The target is a 2Fe-2S iron-sulfur cluster-binding protein from Actinomycetes.

Target sequence (residues written without a prefix): MGFGEVADGGFEVVLARSAHTVTVTPGESILDALEARGVDAPWMCRSGICGTCETAVIEGDPDHRDNVLSDAERAAGRSIMLCVSRSLSGRLVLDL

Starting antibody Fv (heavy chain H: and light chain L:, each numbered sequentially): VH: EVQLVESGGGLVQPGGSLRLSCAASGFTLSRHAMSWVRQAPGKGLEWVSVIGIGGRTYYADSVKGRFTISRHNSKNTLYLQMNSLRAEDTAVYYCARKGHMTDVWGQGTTVTVSS VL: DIVMTQSPSFLSASVGDRVTITCRASQGIEDDVAWYQQKPGKAPKLLIYAASLNGSGVPSRFSGSGSGTEFTLTISSLQPEDFATYYCQQLDISNGATFGQGTKLEIK

A model of the two together, with the target as the first chain:
């Protein structure tokens, strides 16, 4: 059964300010992947409730898992909580 | 260097209004969630408000409906509009950018609400 | 809003002492707690985030622990510069991002 057309897995994050690309694996958050590469990103909680990790999305479709954004903001896809949210697209371009 | 500087505090009568400013330097204010925290004389810290990068705002119940947080991106400045001021709003008001690496806080600006 | 109750409100201790300050949340908040130090006339300074992780440049004598509803800040060996007021904060902005009332730590 596991048909691979829509993979539940990793995705790429492009850091617009540095032009670096970071792969986010299925078992880690965007925040975890950035920290593993020595990229300093804002955060205070890791639970999606404080808003400190909110980051602008330049391109791509976030998979929102936060408790901060409104429904309209989630639908617009213009920001993302790095600590909990993922991607519906194969890559995201973030203002980092 | 990263810096926040509050201004606009002063003496105001109950029922009055005041607008606080928080000028940011060394970083782009609109790329971060920004907050106000206050401290009444001899008392503890009290969270007041936060604005997210998309412009969504949250307020403490004690100020909801009376205070408005906002920002002006080209001026790199955060604001707190305070209306219907009460004696219990007397405090030093700090603006802050939170972060696990380094908190950035201003020096505070003093608001005194008294007859 | 989630209420954060600190104890003690006041603590007198000597240089070299080990001190513990506690903070209790009115409901479960996982590890969404920060601790701050504030000296008179100064803005607060972050000590601990995520209940147990030290902020940048914070000495290792400061440590945080706890989860759920009970949280502690421990200073393992007090130094002269540690006499200050300490605050916990729960970080959920939908529930008031509330501070504890503070603990003033003075020299004995």
């Amino acid at each position: 059964m596991g048909f691979g057309e829509v993979a539940d897995g990793g995705f790429e994050v492009v850091l617009a300010r540095s032009a670096h690309t970071v792969t986010v694996t299925p078992g880690e958050s965007i925040l975890d992947a950035l920290e593993a590469r020595g990229v300093d990103a804002p955060w205070m909680c890791r639970s999606g409730i404080c808003g400190t990790c909110e980051t602008a999305v330049i391109e791509g479709d976030p998979d929102h898992r936060d408790n901060v954004l409104s429904d309209a903001e989630r639908a617009a896809g213009r920001s993302i909580m790095l600590c909990v949210s993922r991607s519906l697209s194969g890559r995201l371009v973030l203002d980092l | 260097e990263v810096q926040l500087v509050e201004s606009g505090g002063g003496l105001v009568q109950p029922g009055g209004s005041l607008r606080l400013s928080c000028a940011a330097s060394g970083f782009t204010l609109s790329r971060h969630a920004m907050s106000w925290v206050r401290q009444a004389p001899g008392k503890g810290l009290e969270w007041v408000s936060v604005i997210g990068i998309g412009g969504r705002t949250y307020y403490a119940d004690s100020v909801k409906g009376r205070f408005t947080i906002s920002r002006h991106n080209s001026k790199n400045t955060l604001y707190l509009q305070m209306n219907s001021l009460r004696a219990e709003d007397t405090a030093v008001y700090y603006c802050a950018r939170k972060g696990h690496m380094t908190d950035v806080w201003g020096q505070g600006t003093t608001v005194t609400v008294s007859s | 809003d989630i209420v954060m109750t600190q104890s003690p409100s006041f603590l007198s201790a000597s240089v070299g002492d080990r001190v513990t300050i506690t903070c209790r949340a009115s409901q479960g908040i996982e590890d969404d707690v920060a601790w701050y130090q504030q000296k008179p006339g100064k803005a607060p300074k972050l000590l601990i985030y995520a209940a147990s992780l030290n902020g940048s440049g914070v000495p290792s004598r400061f440590s945080g622990s706890g989860s759920g509803t009970e949280f502690t800040l421990t200073i393992s060996s007090l130094q002269p510069e540690d006499f200050a007021t300490y605050y916990c904060q729960q970080l959920d902005i939908s529930n008031g991002a509330t501070f504890g009332q503070g603990t003033k730590l003075e020299i004995k």

All structures and binding effects here are computational predictions, not experimental measurements.

## Trial 1

What happens to binding in the H:G52→R variant? It is predicted to go up. The starting design has no reliable pose, whereas this one settles on the target. The new arginine in CDR-H2 packs against E54 and V68 and forms salt bridges with E54 and E73. A long, positive side chain plausibly anchors the loop between these acids. The variant becomes the parent, the best design so far, on which the next swap is made.

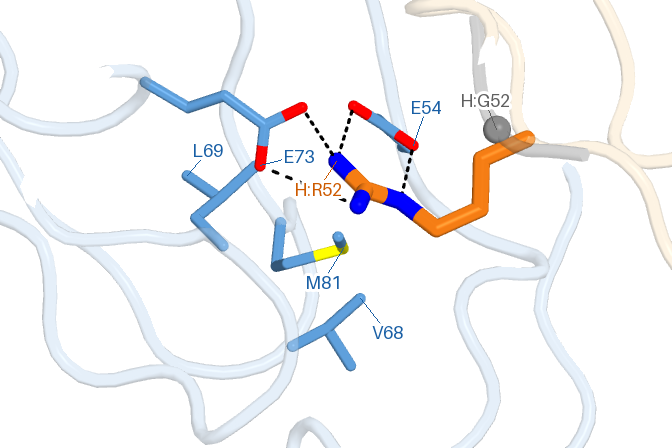
H:G52→R near E54, V68, L69, E73 and M81, with the old side chain gray, the new one orange and target residues blue. Dashes in these pictures mark polar contacts in a single prediction; a bond that most other predictions lack is treated as absent in the text.

## Trial 2

Would H:H100→L hurt the binder's grip on the target? Yes, it is predicted to weaken binding greatly. In CDR-H3, the histidine packs on W43 and hydrogen-bonds with it, including backbone to backbone. With leucine, the model no longer places the antibody reliably. Leucine lacks both the flat ring and the polar nitrogens, either of which may matter here. The parent stays.

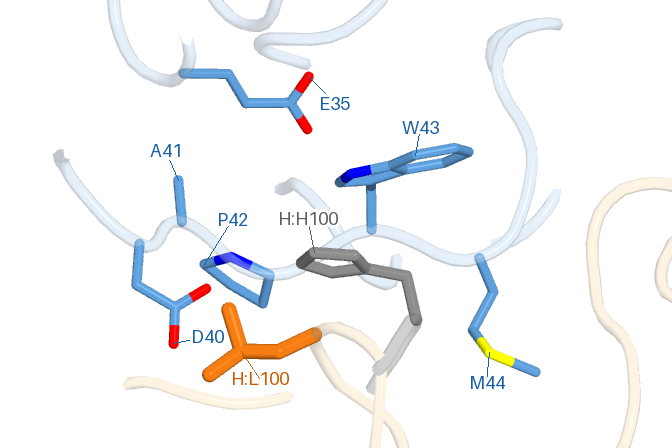
H:H100→L laid onto the parent's pose, near D40, A41, P42, W43 and M44.

## Trial 3

Is the L:A97→Y variant at least as good as the parent? Yes, and in prediction it surpasses it. The alanine in CDR-L3 makes no lasting contact, while tyrosine hydrogen-bonds to the backbone of C50, probably because it carries a hydroxyl far enough out. Elsewhere, H:R31 gains packing on D95 and L:I93 on V68, though H:R56 loses its hydrogen bond to the V68 backbone. The swap is kept.

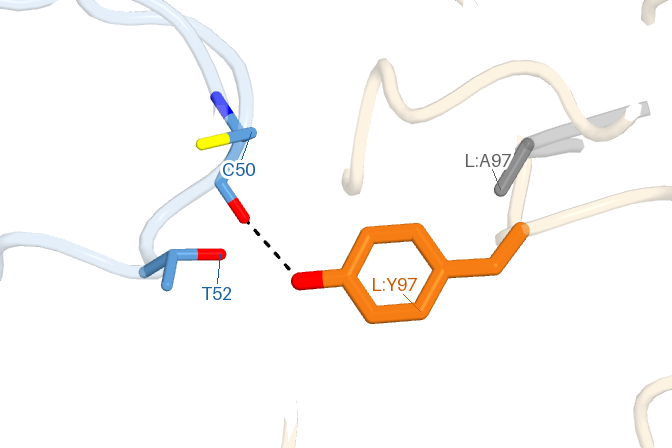
L:A97→Y beside C50 and T52.

## Trial 4

How does H:Y58→G stack up against the parent on binding? It falls behind in the prediction. This CDR-H2 tyrosine only grazes V68, and glycine loses even that. A hydrogen bond from L:E30 to S47 also disappears. So light a touch hardly explains the loss, and the ring may instead help support the binder's loops. The tyrosine stays.

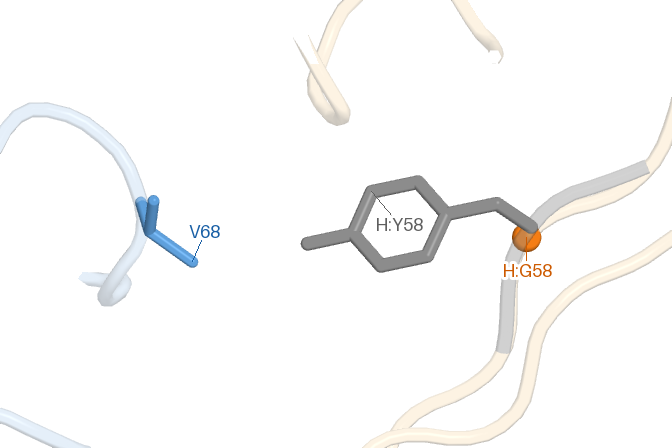
H:Y58→G beside V68.

## Trial 5

Does H:I53→V reduce affinity for the target? No, predicted affinity increases. The CDR-H2 isoleucine lies against E54, T55 and A56. Valine packs only on E54, but its backbone now hydrogen-bonds to that residue, as does the backbone of H:G54. Packing of H:R52 on E54, seen in trial 1, also returns. The shorter side chain seems to let the loop sit closer to this target strand. The swap is carried forward.

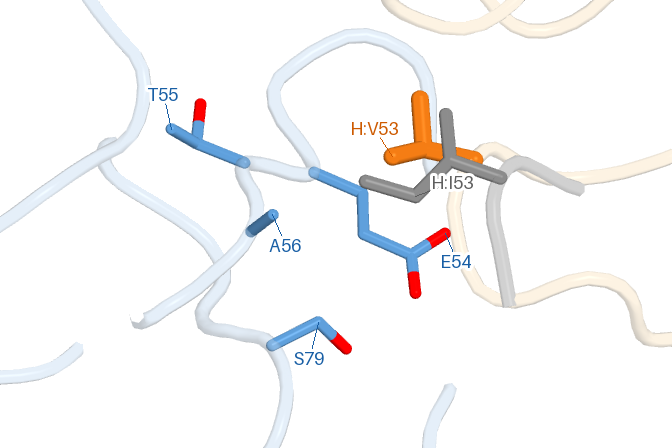
H:I53→V near E54, T55, A56 and S79.

## Trial 6

What is the impact of L:L91→G on binding strength? Computed binding strength decreases. The CDR-L3 leucine packs on M44, a natural hydrophobic partner, while glycine merely brushes I49 and C50. H:K98 picks up contact with M44, but L:D32 loses a hydrogen bond to S47. Removing the leucine probably leaves a gap that the lysine cannot make up for. The parent is unchanged.

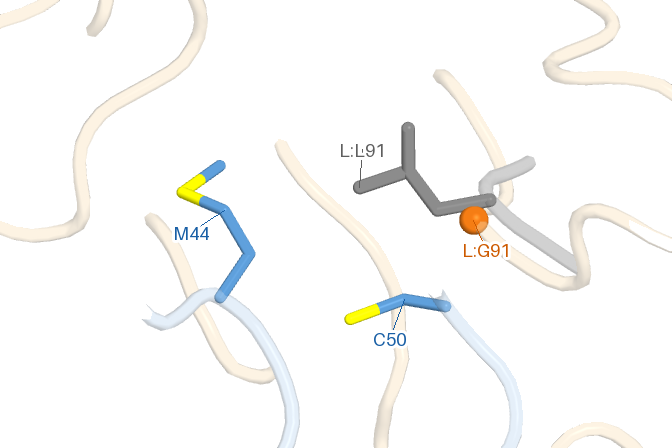
L:L91→G near M44 and C50.

## Trial 7

What happens to binding with H:M101→Q? It is expected to rise. Neither residue holds a contact with the target from this CDR-H3 position, though nearby H:K98 gains packing on M44. The polar glutamine may alter how the loop sits, but the contacts do not establish the cause. This variant becomes the parent.

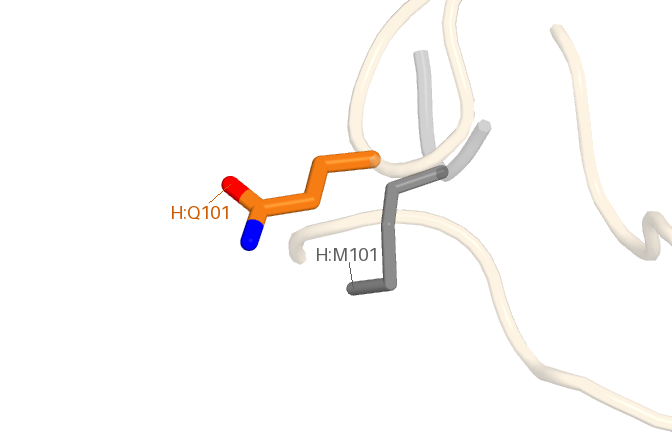
H:M101→Q, with no target residue close enough to be drawn.

## Trial 8

Would L:D92→F loosen the binder's grip? No, binding should hold steady, by the model's estimate. Aspartate and phenylalanine both pack on I49 from CDR-L3. An aromatic ring might seem the better partner for isoleucine, but it reaches no additional target residue and brings no clear gain. The parent keeps its aspartate.

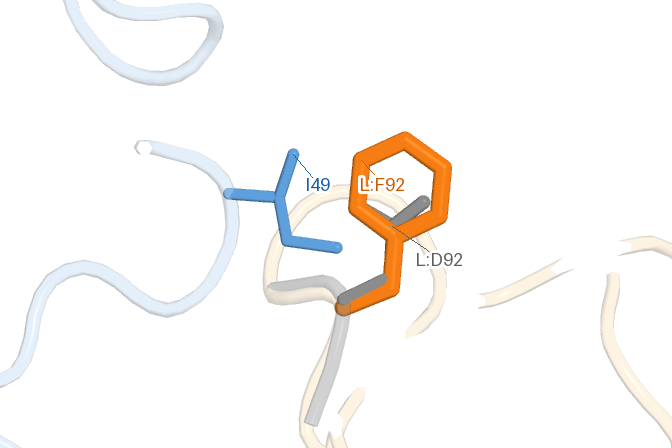
L:D92→F beside I49.

## Trial 9

Does L:D32→N clear the bar set by the parent? It is predicted to match it. Both side chains pack on C45 and I49 from CDR-L1, and asparagine adds a hydrogen bond to S47. Neither that bond nor the loss of charge makes an evident difference, which suggests that the acid is dispensable. The swap is not adopted.

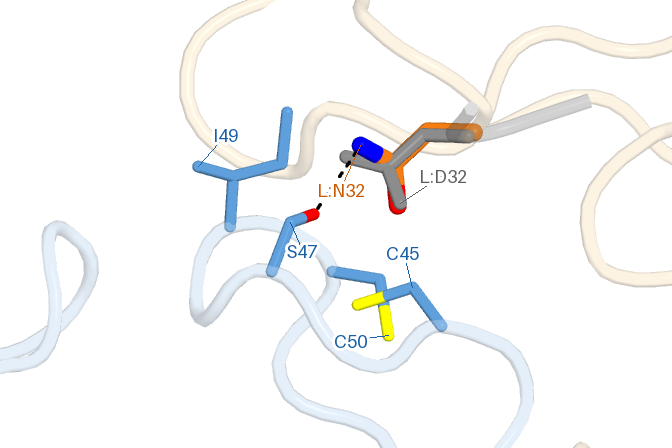
L:D32→N among C45, S47, I49 and C50.

## Trial 10

How does H:G54→K + L:I93→W compare with the parent? It is predicted to be far behind, with no dependable pose. In the parent, the CDR-H2 glycine hydrogen-bonds to E54 through its backbone. The CDR-L3 isoleucine pairs its backbone with that of I49 and packs on C50 and V68. Larger side chains could crowd either close approach, but the swaps come together, so neither can be singled out. Both are dropped.

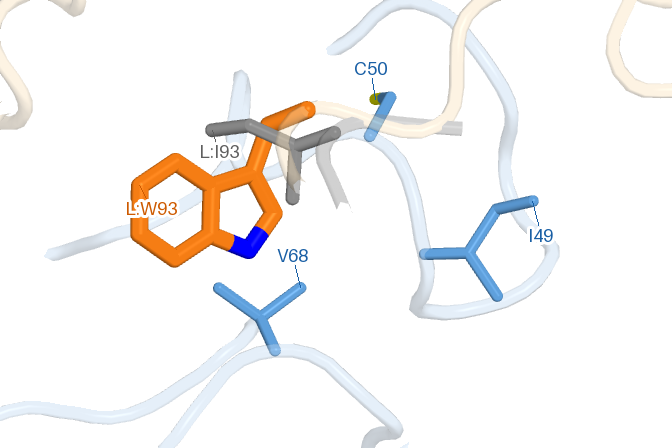
L:I93→W near I49, C50 and V68.

## Trial 11

Does L:D32→A + L:S94→I lower affinity? No, modelled affinity rises. Alanine in CDR-L1 keeps the packing on I49 and gives up C45. Isoleucine in CDR-L3 lightly touches N67 and V68, where serine has no steady partner. Around them, L:D31 now packs on C45, L:E30 on S47 and H:A33 on T52. The pair may allow a snugger fit, though the contribution of each swap is unknown. Both enter the parent.

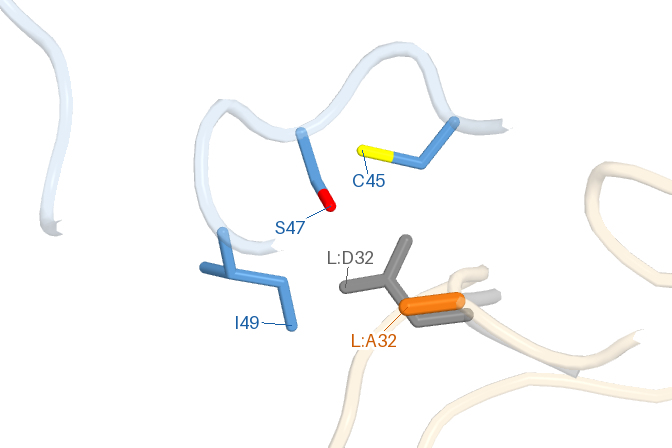
L:D32→A near C45, S47 and I49.

## Trial 12

What effect does H:R56→Y have on binding strength? It is essentially unaffected in the prediction. This CDR-H2 arginine only skims S70 and E73, while tyrosine packs on E73. The positive charge seems to matter little here, perhaps because H:R52 already pairs with that acid. The parent stays.

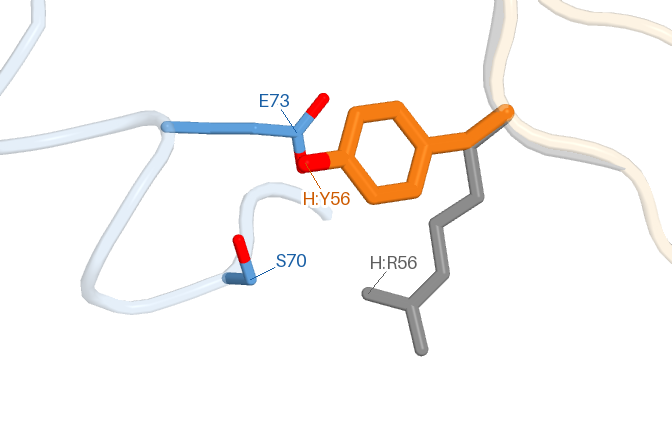
H:R56→Y beside S70 and E73.

## Trial 13

What becomes of binding with L:D92→G? It likely stays put, according to the model. The aspartate's packing on I49 shrinks to a faint touch with glycine. Since phenylalanine is also level in trial 8, this CDR-L3 side chain appears to contribute little, whether large, acidic or absent. The swap is set aside.

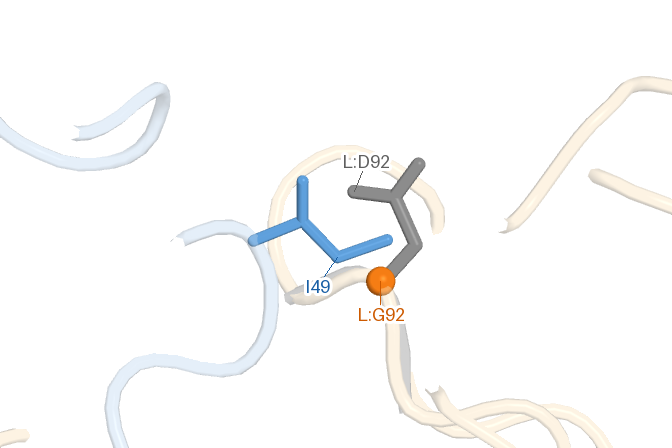
L:D92→G beside I49.

## Trial 14

Would H:R31→W + H:K98→S weaken the grip? No, predicted binding holds about steady. The CDR-H1 arginine packs on R17 and D95 and forms a salt bridge with D95, but it also sits close to the like charge of R17. Tryptophan keeps only the packing on R17, shedding attraction and repulsion alike. In CDR-H3, serine replaces the lysine's packing on M44 with slight contact with M44 and T52. The swaps may each be neutral or may offset one another. Neither is kept.

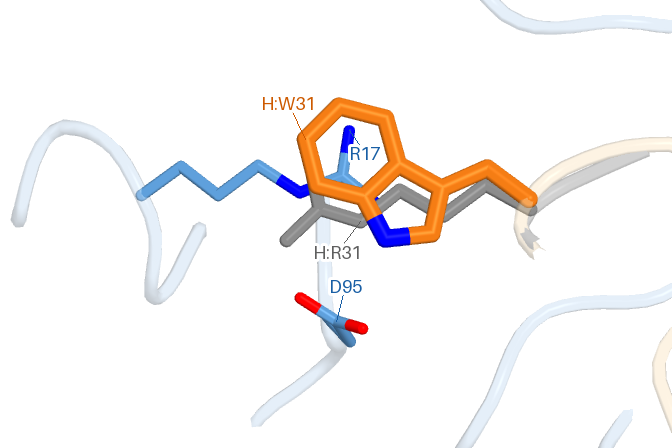
H:R31→W beside R17 and D95.

## Trial 15

Is L:L53→K at least a match for the parent? Yes, it is computed to be about level. Leucine and lysine both pack on W43 from CDR-L2, presumably because lysine's hydrocarbon stem can also lie against the ring. H:A33 loses its packing on T52 without an apparent net cost. The parent is retained.

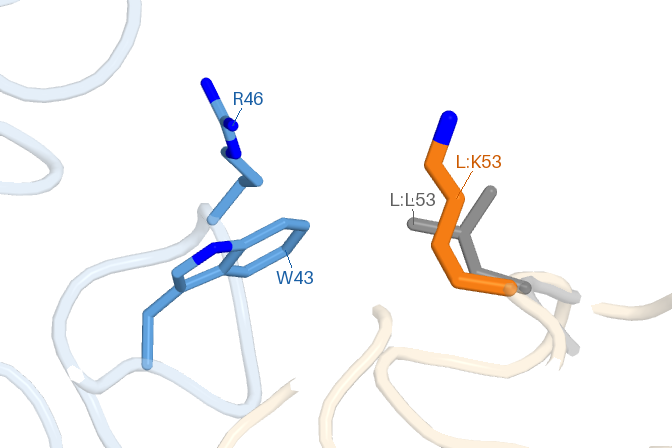
L:L53→K near W43 and R46.

## What the predictions favor

The best design is the one from trial 11, carrying H:G52→R + H:I53→V + H:M101→Q + L:D32→A + L:S94→I + L:A97→Y. It has a confidently modelled interface and is predicted to bind far better than the start.

Final sequence: VH: EVQLVESGGGLVQPGGSLRLSCAASGFTLSRHAMSWVRQAPGKGLEWVSVIRVGGRTYYADSVKGRFTISRHNSKNTLYLQMNSLRAEDTAVYYCARKGHQTDVWGQGTTVTVSS VL: DIVMTQSPSFLSASVGDRVTITCRASQGIEDAVAWYQQKPGKAPKLLIYAASLNGSGVPSRFSGSGSGTEFTLTISSLQPEDFATYYCQQLDIINGYTFGQGTKLEIK

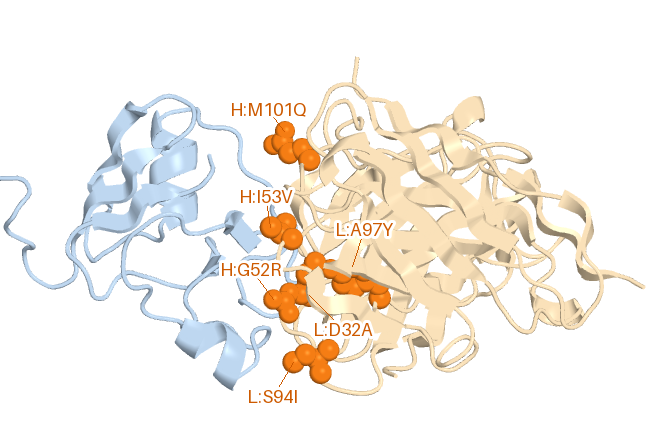
The final complex, with the target pale blue, the binder pale orange and side chains that differ from the start as orange spheres.

At the acidic patch of E54 and E73, the predictions favor a long, positive side chain at H:52. Beside it, a compact valine at H:53 and the retained glycine at H:54 offer backbone hydrogen bonds to E54.

Along the target loop from W43 to C50, they favor histidine at H:100 against W43, hydrophobic leucine at L:91 against M44, and tyrosine at L:97 reaching the C50 backbone. L:Y49, L:A50, L:D31 and L:I93 add packing or hydrogen bonds along this loop, though none is tested alone. Alanine at L:32 is favored together with isoleucine at L:94, and glutamine at H:101 helps without touching the target.

L:92, H:56 and L:53 tolerate the replacements tried, so contact alone does not make a position important. The changes to avoid are leucine at H:100, glycine at H:58 or L:91, and the combination of lysine at H:54 with tryptophan at L:93.